The target is a bacterial stress protein.

Target sequence: MFRHIVLLAWTADATAEQKADAAAQLAKLPGAIPEIRHYEIGVDAGVNEGNHDLAVVADFDDVDGYLVYRDHPAHLAVITDYLKPILATRAAVQHQL

Starting antibody Fv, numbered sequentially along each chain: VH: QVQLVESGGGVVRPGRSLRLSCAASGFTISDFTMNWVRQAPGKGLEWVAYIFYIDGKKYYRDSVKGRFTISRDDSKNTLYLQMNSLRTEDTAVYYCARSDSGYRGGKWGQPGMDVWGLGTTVTVSS VL: DIVMTQSPLSLSVTPGEPASISCRSSQSVVEFGFPNMLDWYLQKPGHSPQLLIYLNKFRASGVPDRFSGSGSGTEYTLKISRVEAEDVGVYYCMQSEDFPYTFGQGTKLEIK

The two are predicted to dock like this:
């Protein structure tokens, strides 16, 4: 099992509606991309300053499953239309389970 | 059939106004980000304006900001470019173009300007 | 504004031979491992532009597999593995990373 973890931070001018839309569109990806075996989205709880705003955890059978997800039209559209307009920073790590 | 047809070009003197129209058929214009791109005679392509499909936010190149307004009328399935205070350097063929990254008919689109009109010519001369 | 600089500005190719067109941006058109916001367009003589490559590496619908895009950061390349007569026209790169969107100045491809 291959795990992909992403942390996203929004720009200061991102509206509550834009942030909610970004999360909602990401949440639709498992329904469009069968290679996703497990998928979690979490909004930061606000306990510590300096945290990112959203976490995404996606699990695949292997690296090849992740590559299908990475280049999938549904994922690309969410990135270009919902993430990039409001994104300030992105961090990612991937590891074997 | 997906199609864009521009109209409203013409010859005008500096300082005058024109409104360009771009009629869309075969798709719903409000589902897509729409662009205006121009090409001066013998020159390259120049992006002019953009209206984002999600929130209708509008963006312009600096040289037209305050003079040009992009808009759409969803009931007529038509994109517009209102061009005020026209200058000789605005002389160009104007294309409307569709960006296709949304979800439609069970398919996700392909980013980039995938459908272009044939263009309408604007000439600004004294 | 992000300035896009194409090289060469014109190129003459024998049919069946490869061609390569370079596009350099004045600043990065990729952040954080996201797709490169770089498209390629072809304008055939007397026609409107048409999309060839989007997000640097994906071919638009109906584009032959002899067209490919590569690169990252500030330098991008369009390759045509075997040039055909129908490939004649002006090629433009465009960045959509930041407003205003900007095109390269164009590369005219001709057949020898």
């Amino acid at each position: 099992m291959f795990r992909h973890i992403v942390l996203l931070a929004w720009t200061a001018d991102a509206t509550a509606e834009q942030k909610a839309d970004a999360a909602a569109q990401l949440a639709k990806l498992p329904g469009a991309i069968p290679e996703i075996r497990h998928y979690e989205i979490g909004v930061d709880a606000g306990v510590n300053e300096g945290n990112h705003d959203l976490a995404v955890v996606a699990d695949f059978d292997d690296v090849d499953g992740y590559l299908v997800y990475r280049d999938h039209p549904a994922h690309l559209a969410v990135i270009t239309d919902y993430l990039k307009p409001i994104l300030a920073t992105r961090a990612a790590v991937q590891h074997q389970l | 059939q997906v199609q864009l047809v521009e109209s409203g070009g013409g010859v005008v003197r500096p300082g005058r106004s024109l409104r360009l129209s771009c009629a869309a058929s075969g798709f719903t214009i409000s589902d897509f980000t729409m662009n205006w791109v121009r090409q001066a005679p013998g020159k390259g392509l120049e992006w002019v304006a953009y209206i984002f499909y999600i929130d209708g936010k509008k963006y312009y190149r600096d040289s037209v900001k305050g003079r040009f307004t992009i808009s759409r009328d969803d009931s007529k399935n038509t994109l517009y470019l209102q061009m005020n205070s026209l200058r000789t350097e605005d002389t160009a063929v104007y294309y409307c173009a569709r960006s296709d990254s949304g979800y439609r008919g069970g398919k996700w689109g392909q980013p980039g300007m995938d459908v272009w009109g044939l263009g309408t010519t604007v000439t600004v001369s004294s | 504004d992000i300035v896009m600089t194409q090289s060469p500005l014109s190129l003459s190719v024998t049919p069946g031979e490869p061609a390569s067109i370079s596009c350099r941006s004045s600043q990065s058109v990729v952040e954080f491992g996201f797709p490169n916001m770089l498209d390629w367009y072809l304008q055939k003589p007397g026609h409107s532009p048409q999309l060839l490559i989007y997000l640097n590496k994906f071919r638009a619908s109906g584009v032959p597999d002899r067209f490919s895009g590569s690169g990252s950061g500030t330098e991008y390349t369009l390759k045509i593995s075997r040039v055909e007569a129908e490939d004649v026209g002006v090629y433009y790169c465009m960045q959509s990373e930041d407003f205003p969107y900007t095109f390269g100045q164009g590369t005219k491809l001709e057949i020898k």

All structures and outcomes here are computed predictions, and none has been confirmed by experiment.

## Variant 1: VL M37Y

VL M37Y greatly improves predicted binding. The methionine rests against target T80 and K84, and the tyrosine keeps both contacts while adding a hydrogen bond to T80. Nearby, VL S96 gains a backbone hydrogen bond with K84, although VL F32 and F34 give up some contacts. The ring, its hydroxyl or both could be responsible. This variant becomes the current lead.

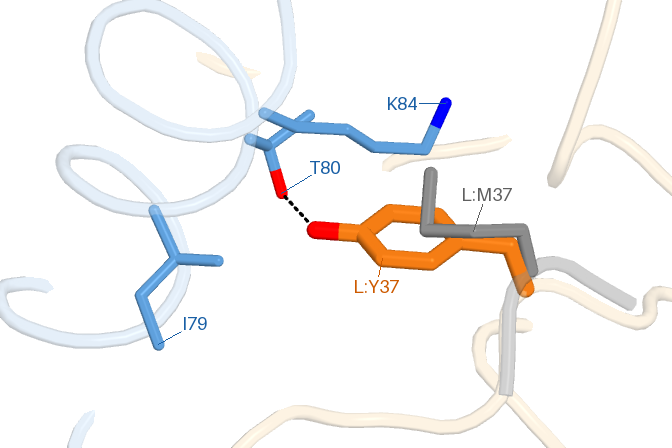
VL M37Y, with the old side chain in gray, the new one in orange, and target I79, T80 and K84 in blue. Throughout, dashed lines are the polar contacts of just the one model drawn; the text counts only contacts that most of the models share.

## Variant 2: VH P111F + VL E31W + VL F34Y

VH P111F + VL E31W + VL F34Y gives a better predicted binder. VH P111 only grazes target T80, whereas phenylalanine covers L76, A77 and T80. VL W31 trades the glutamate's salt bridge with target R90 for contact with I79, L83, K84 and L87. VL F34 previously occupied much of that patch, and Y34 now lies against target R70 and hydrogen-bonds to D71. Broader nonpolar coverage plausibly helps, but no mutation is isolated. All three carry forward.

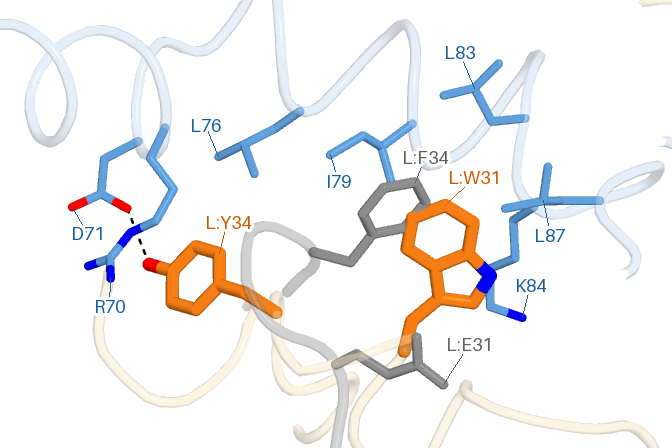
VL F34Y and E31W with target R70, D71, I79, L83, K84 and L87.

## Variant 3: VH I54W

VH I54W is predicted to destabilize the complex severely. Isoleucine sits against target D81 and Y82. Tryptophan keeps Y82 but leaves D81 for E17, Q18 and a hydrogen bond to D21, while VH F52 loses target P85. The bulky ring may disturb the fit of CDR-H2 despite its longer reach. The current lead stands.

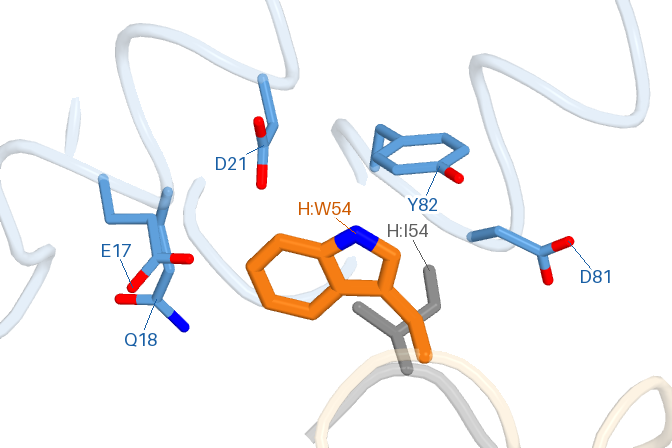
VH I54W with target E17, Q18, D21, D81 and Y82.

## Variant 4: VH I54M + VL Y34V

With VH I54M + VL Y34V, predicted binding is sharply reduced. Methionine retains target D81 and Y82. Valine still touches target R70 but cannot supply the tyrosine's hydrogen bond to D71. VL L55 and F58 also lose target L76 and D71, respectively. The visible losses are in VL, though a cost from methionine cannot be excluded. Neither mutation is kept.

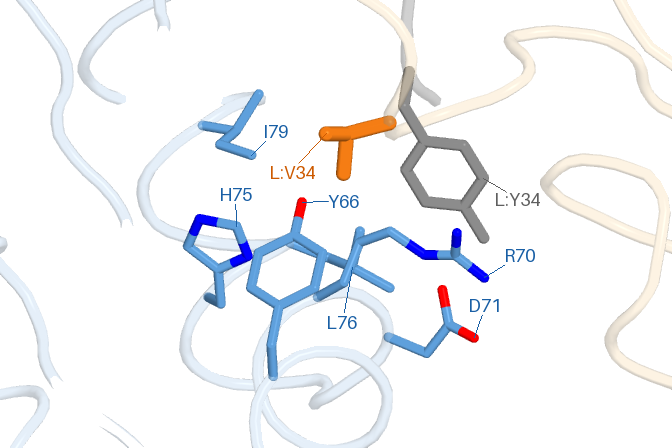
VL Y34V with target R70, D71, L76 and I79.

## Variant 5: VH F52M

VH F52M makes a poorer predicted binder. The phenylalanine in CDR-H2 spans target D81 and P85, while methionine reaches only D81. Aromatic rings stack well against proline, so losing that pairing is a likely cause. VH F52 stays.

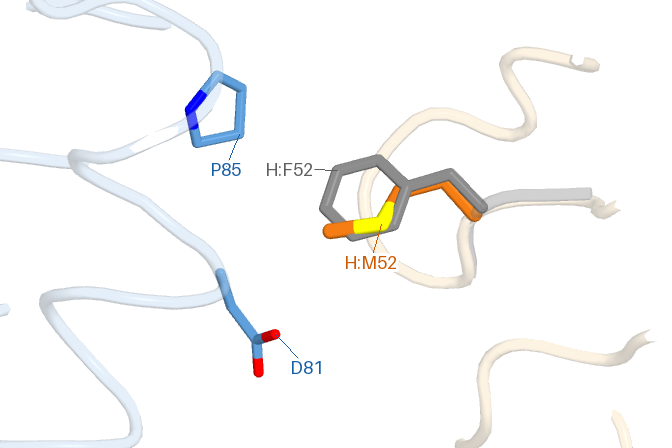
VH F52M beside target D81 and P85.

## Variant 6: VH F111L

VH F111L leaves predicted binding essentially unchanged. Leucine keeps target L76 and T80 and loses A77. A smaller hydrophobic residue in CDR-H3 apparently covers enough of this helix face. The current lead retains phenylalanine.

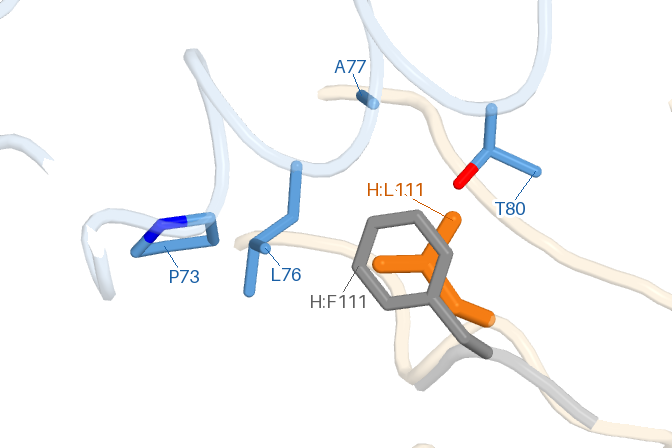
VH F111L with target P73, L76, A77 and T80.

## Variant 7: VH Y53K + VL E97L

VH Y53K + VL E97L is predicted to stabilize the complex. Lysine replaces the tyrosine's hydrogen bond and packing at target D81 with a salt bridge. VL L97 keeps the backbone hydrogen bond with target K84, and VL F32 gains target A88. The glutamate's original salt bridge to K84 is already absent by this stage, so removing it may cost little. Charge pairing at D81 is a plausible source of the gain, though the mutations are not separated. Both enter the current lead.

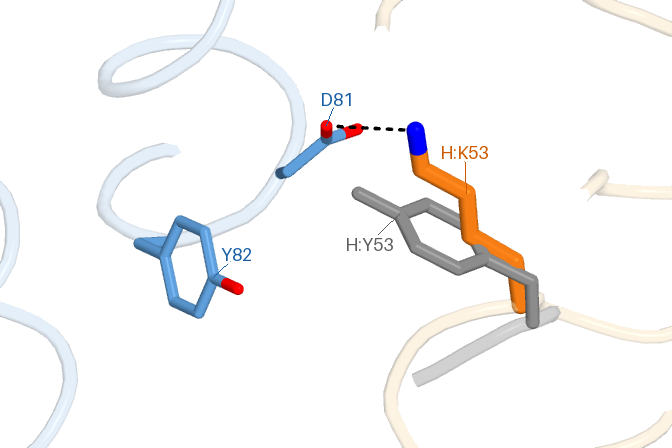
VH Y53K beside target D81 and Y82.

## Variant 8: VL W31F + Y37Q + S96E

VL W31F + Y37Q + S96E reduces predicted binding. The smaller VL F31 loses target L83, VL Q37 hydrogen-bonds to K84 instead of T80, and VL E96 adds a salt bridge to K84. VL Y34 shifts from target R70 and D71 to I79, L83 and R90. The new polar contacts seem insufficient to offset the rearranged CDR-L1, and the set is dropped.

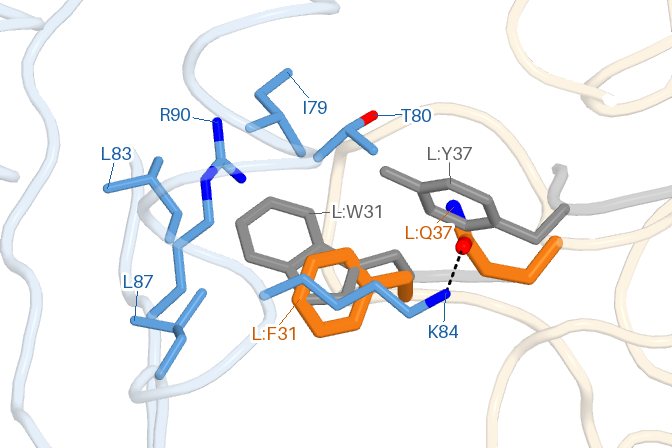
VL W31F and Y37Q with target I79, T80, L83, K84 and L87.

## Variant 9: VH F52Y + VL L55I + VL L97F

VH F52Y + VL L55I + VL L97F is a much poorer predicted binder. VH Y52 hydrogen-bonds to target D81 but loses P85, and VL I55 no longer holds target L76. VL F97 adds packing against target K84, while VL S96 loses its backbone hydrogen bond there and VH I54 loses target Y82. The P85 loss echoes variant 5, but any of the mutations could contribute. None carries forward.

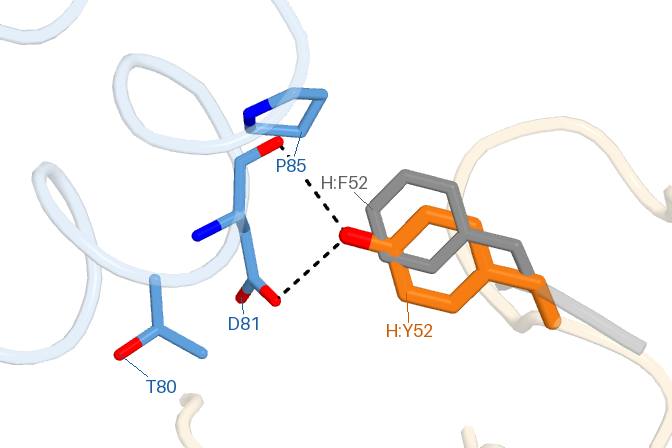
VH F52Y with target T80, D81 and P85.

## Variant 10: VL F58D

VL F58D lowers predicted binding. The CDR-L2 phenylalanine lies across target D71 and L76, whereas aspartate finds no lasting contact. It removes nonpolar surface and may also be repelled by D71. The current lead is retained.

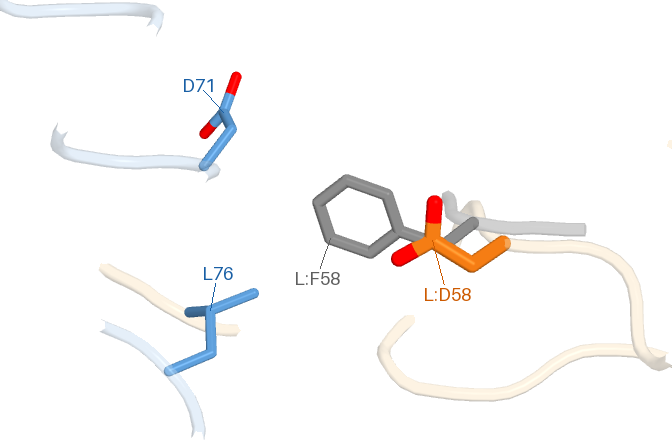
VL F58D beside target D71 and L76.

## Variant 11: VL Y37F

After VL Y37F, predicted binding is about the same. The hydrogen bond to target T80 disappears, but the ring still rests against K84. This suggests that the gain in variant 1 owes more to the ring than to the hydroxyl. Tyrosine stays.

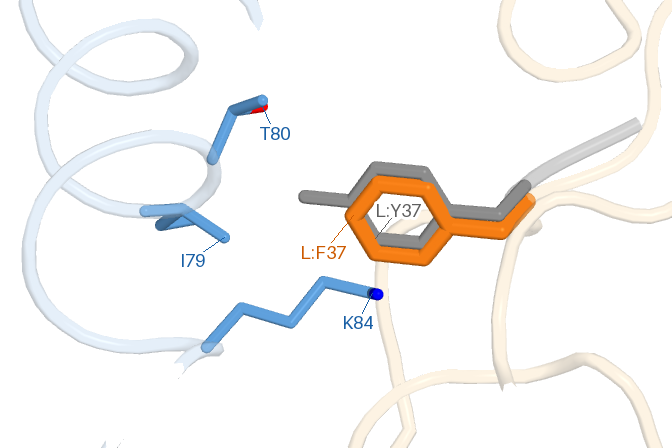
VL Y37F with target I79, T80 and K84.

## Variant 12: VL P35L

VL P35L strongly reduces predicted binding. Both residues touch target L76 and I79, so their own contacts do not explain the drop. Elsewhere, VL Y34 loses its hydrogen bond to target D71 and VL L55 loses L76. Proline's rigid backbone may hold CDR-L1 in a shape that supports those interactions, and it is kept.

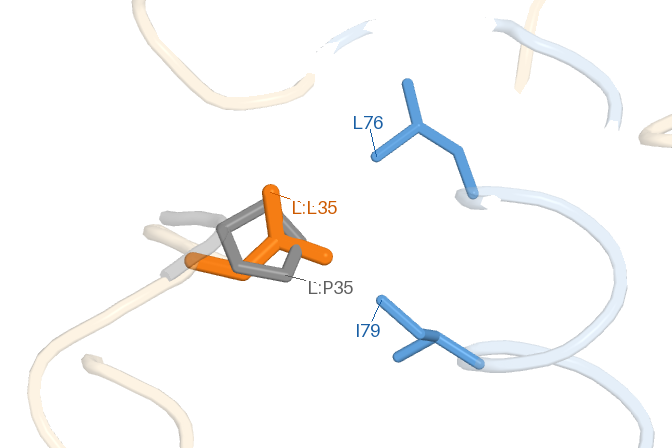
VL P35L beside target L76 and I79.

## Variant 13: VL Y37S

VL Y37S is predicted to destabilize the complex greatly. Serine loses the hydrogen bond to target T80 and scarcely reaches K84, while VL Y34 moves from target R70 and D71 to I79 and R90. Since phenylalanine is tolerated here, the missing ring is the likelier problem. The mutation is discarded.

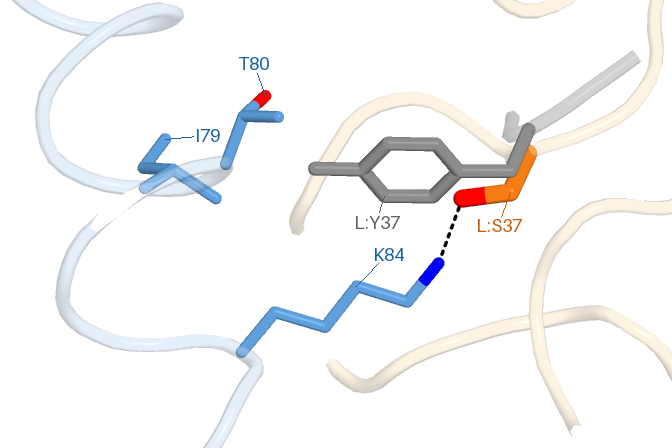
VL Y37S with target I79, T80 and K84.

## Variant 14: VL Y34F + Y37F

VL Y34F + Y37F has little effect on predicted binding. The hydrogen bonds to target D71 and T80 go, but VL F34 keeps R70 and D71 and adds L76, and VL F37 remains against K84. Both hydroxyls appear dispensable while the rings are present. The current lead keeps its tyrosines.

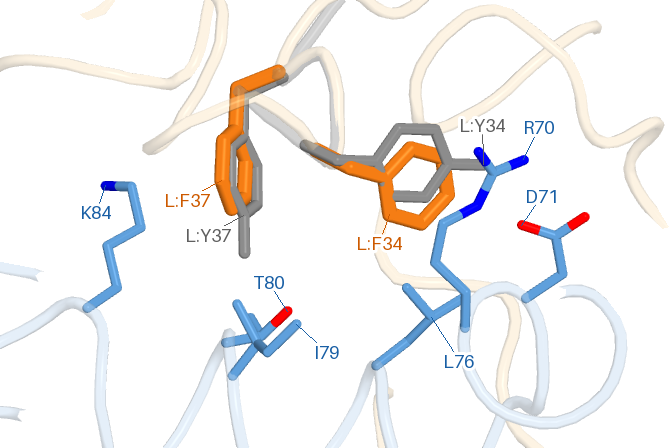
VL Y34F and Y37F with target R70, D71, L76, T80 and K84.

## Variant 15: VL F58R

With VL F58R, predicted binding holds roughly level. Arginine exchanges the ring's contacts with target D71 and L76 for a hydrogen bond to the D71 backbone. VL L55 loses L76, but VL K57 no longer sits near the like charge of target R70. These changes may balance, giving a compensation that aspartate lacks. The mutation is not adopted.

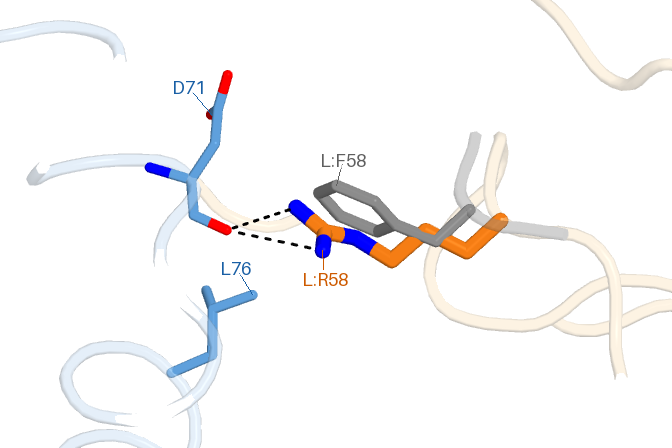
VL F58R beside target D71 and L76.

## Final design

Variant 7 is the best overall and a far better predicted binder than the start. It carries VH Y53K + P111F and VL E31W + F34Y + M37Y + E97L.

Final sequence: VH: QVQLVESGGGVVRPGRSLRLSCAASGFTISDFTMNWVRQAPGKGLEWVAYIFKIDGKKYYRDSVKGRFTISRDDSKNTLYLQMNSLRTEDTAVYYCARSDSGYRGGKWGQFGMDVWGLGTTVTVSS VL: DIVMTQSPLSLSVTPGEPASISCRSSQSVVWFGYPNYLDWYLQKPGHSPQLLIYLNKFRASGVPDRFSGSGSGTEYTLKISRVEAEDVGVYYCMQSLDFPYTFGQGTKLEIK

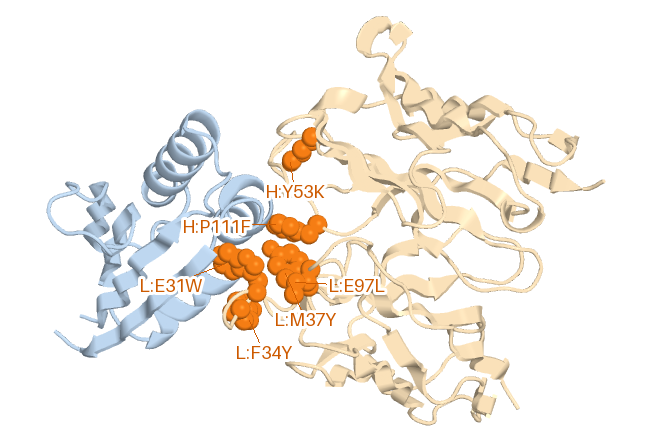
The final complex, with the target in pale blue, the binder in pale orange and the side chains that differ from the start as orange spheres.

## What this target wants

The predictions favor broad hydrophobic coverage of the target from L76 to L87, much of it by CDR-L1. The clearest preference is an aromatic ring at VL 37 against target K84, where tyrosine and phenylalanine both serve. Either ring also suits VL 34 beside target R70 and D71, with proline preferred at VL 35. Phenylalanine or leucine at VH 111 covers target L76 and T80, and VL 58 accepts phenylalanine or arginine.

Around target D81, Y82 and P85, the predictions favor VH F52 and I54. VH K53, paired with target D81, and VL W31, over target I79, L83 and L87, are also favored, though only on evidence from combined mutations.

They disfavor serine or methionine at VL 37, leucine at VL 35, aspartate at VL 58, methionine at VH 52 and tryptophan at VH 54. Across this series, preserving ring packing and loop fit appears to matter more to predicted binding than adding hydrogen bonds.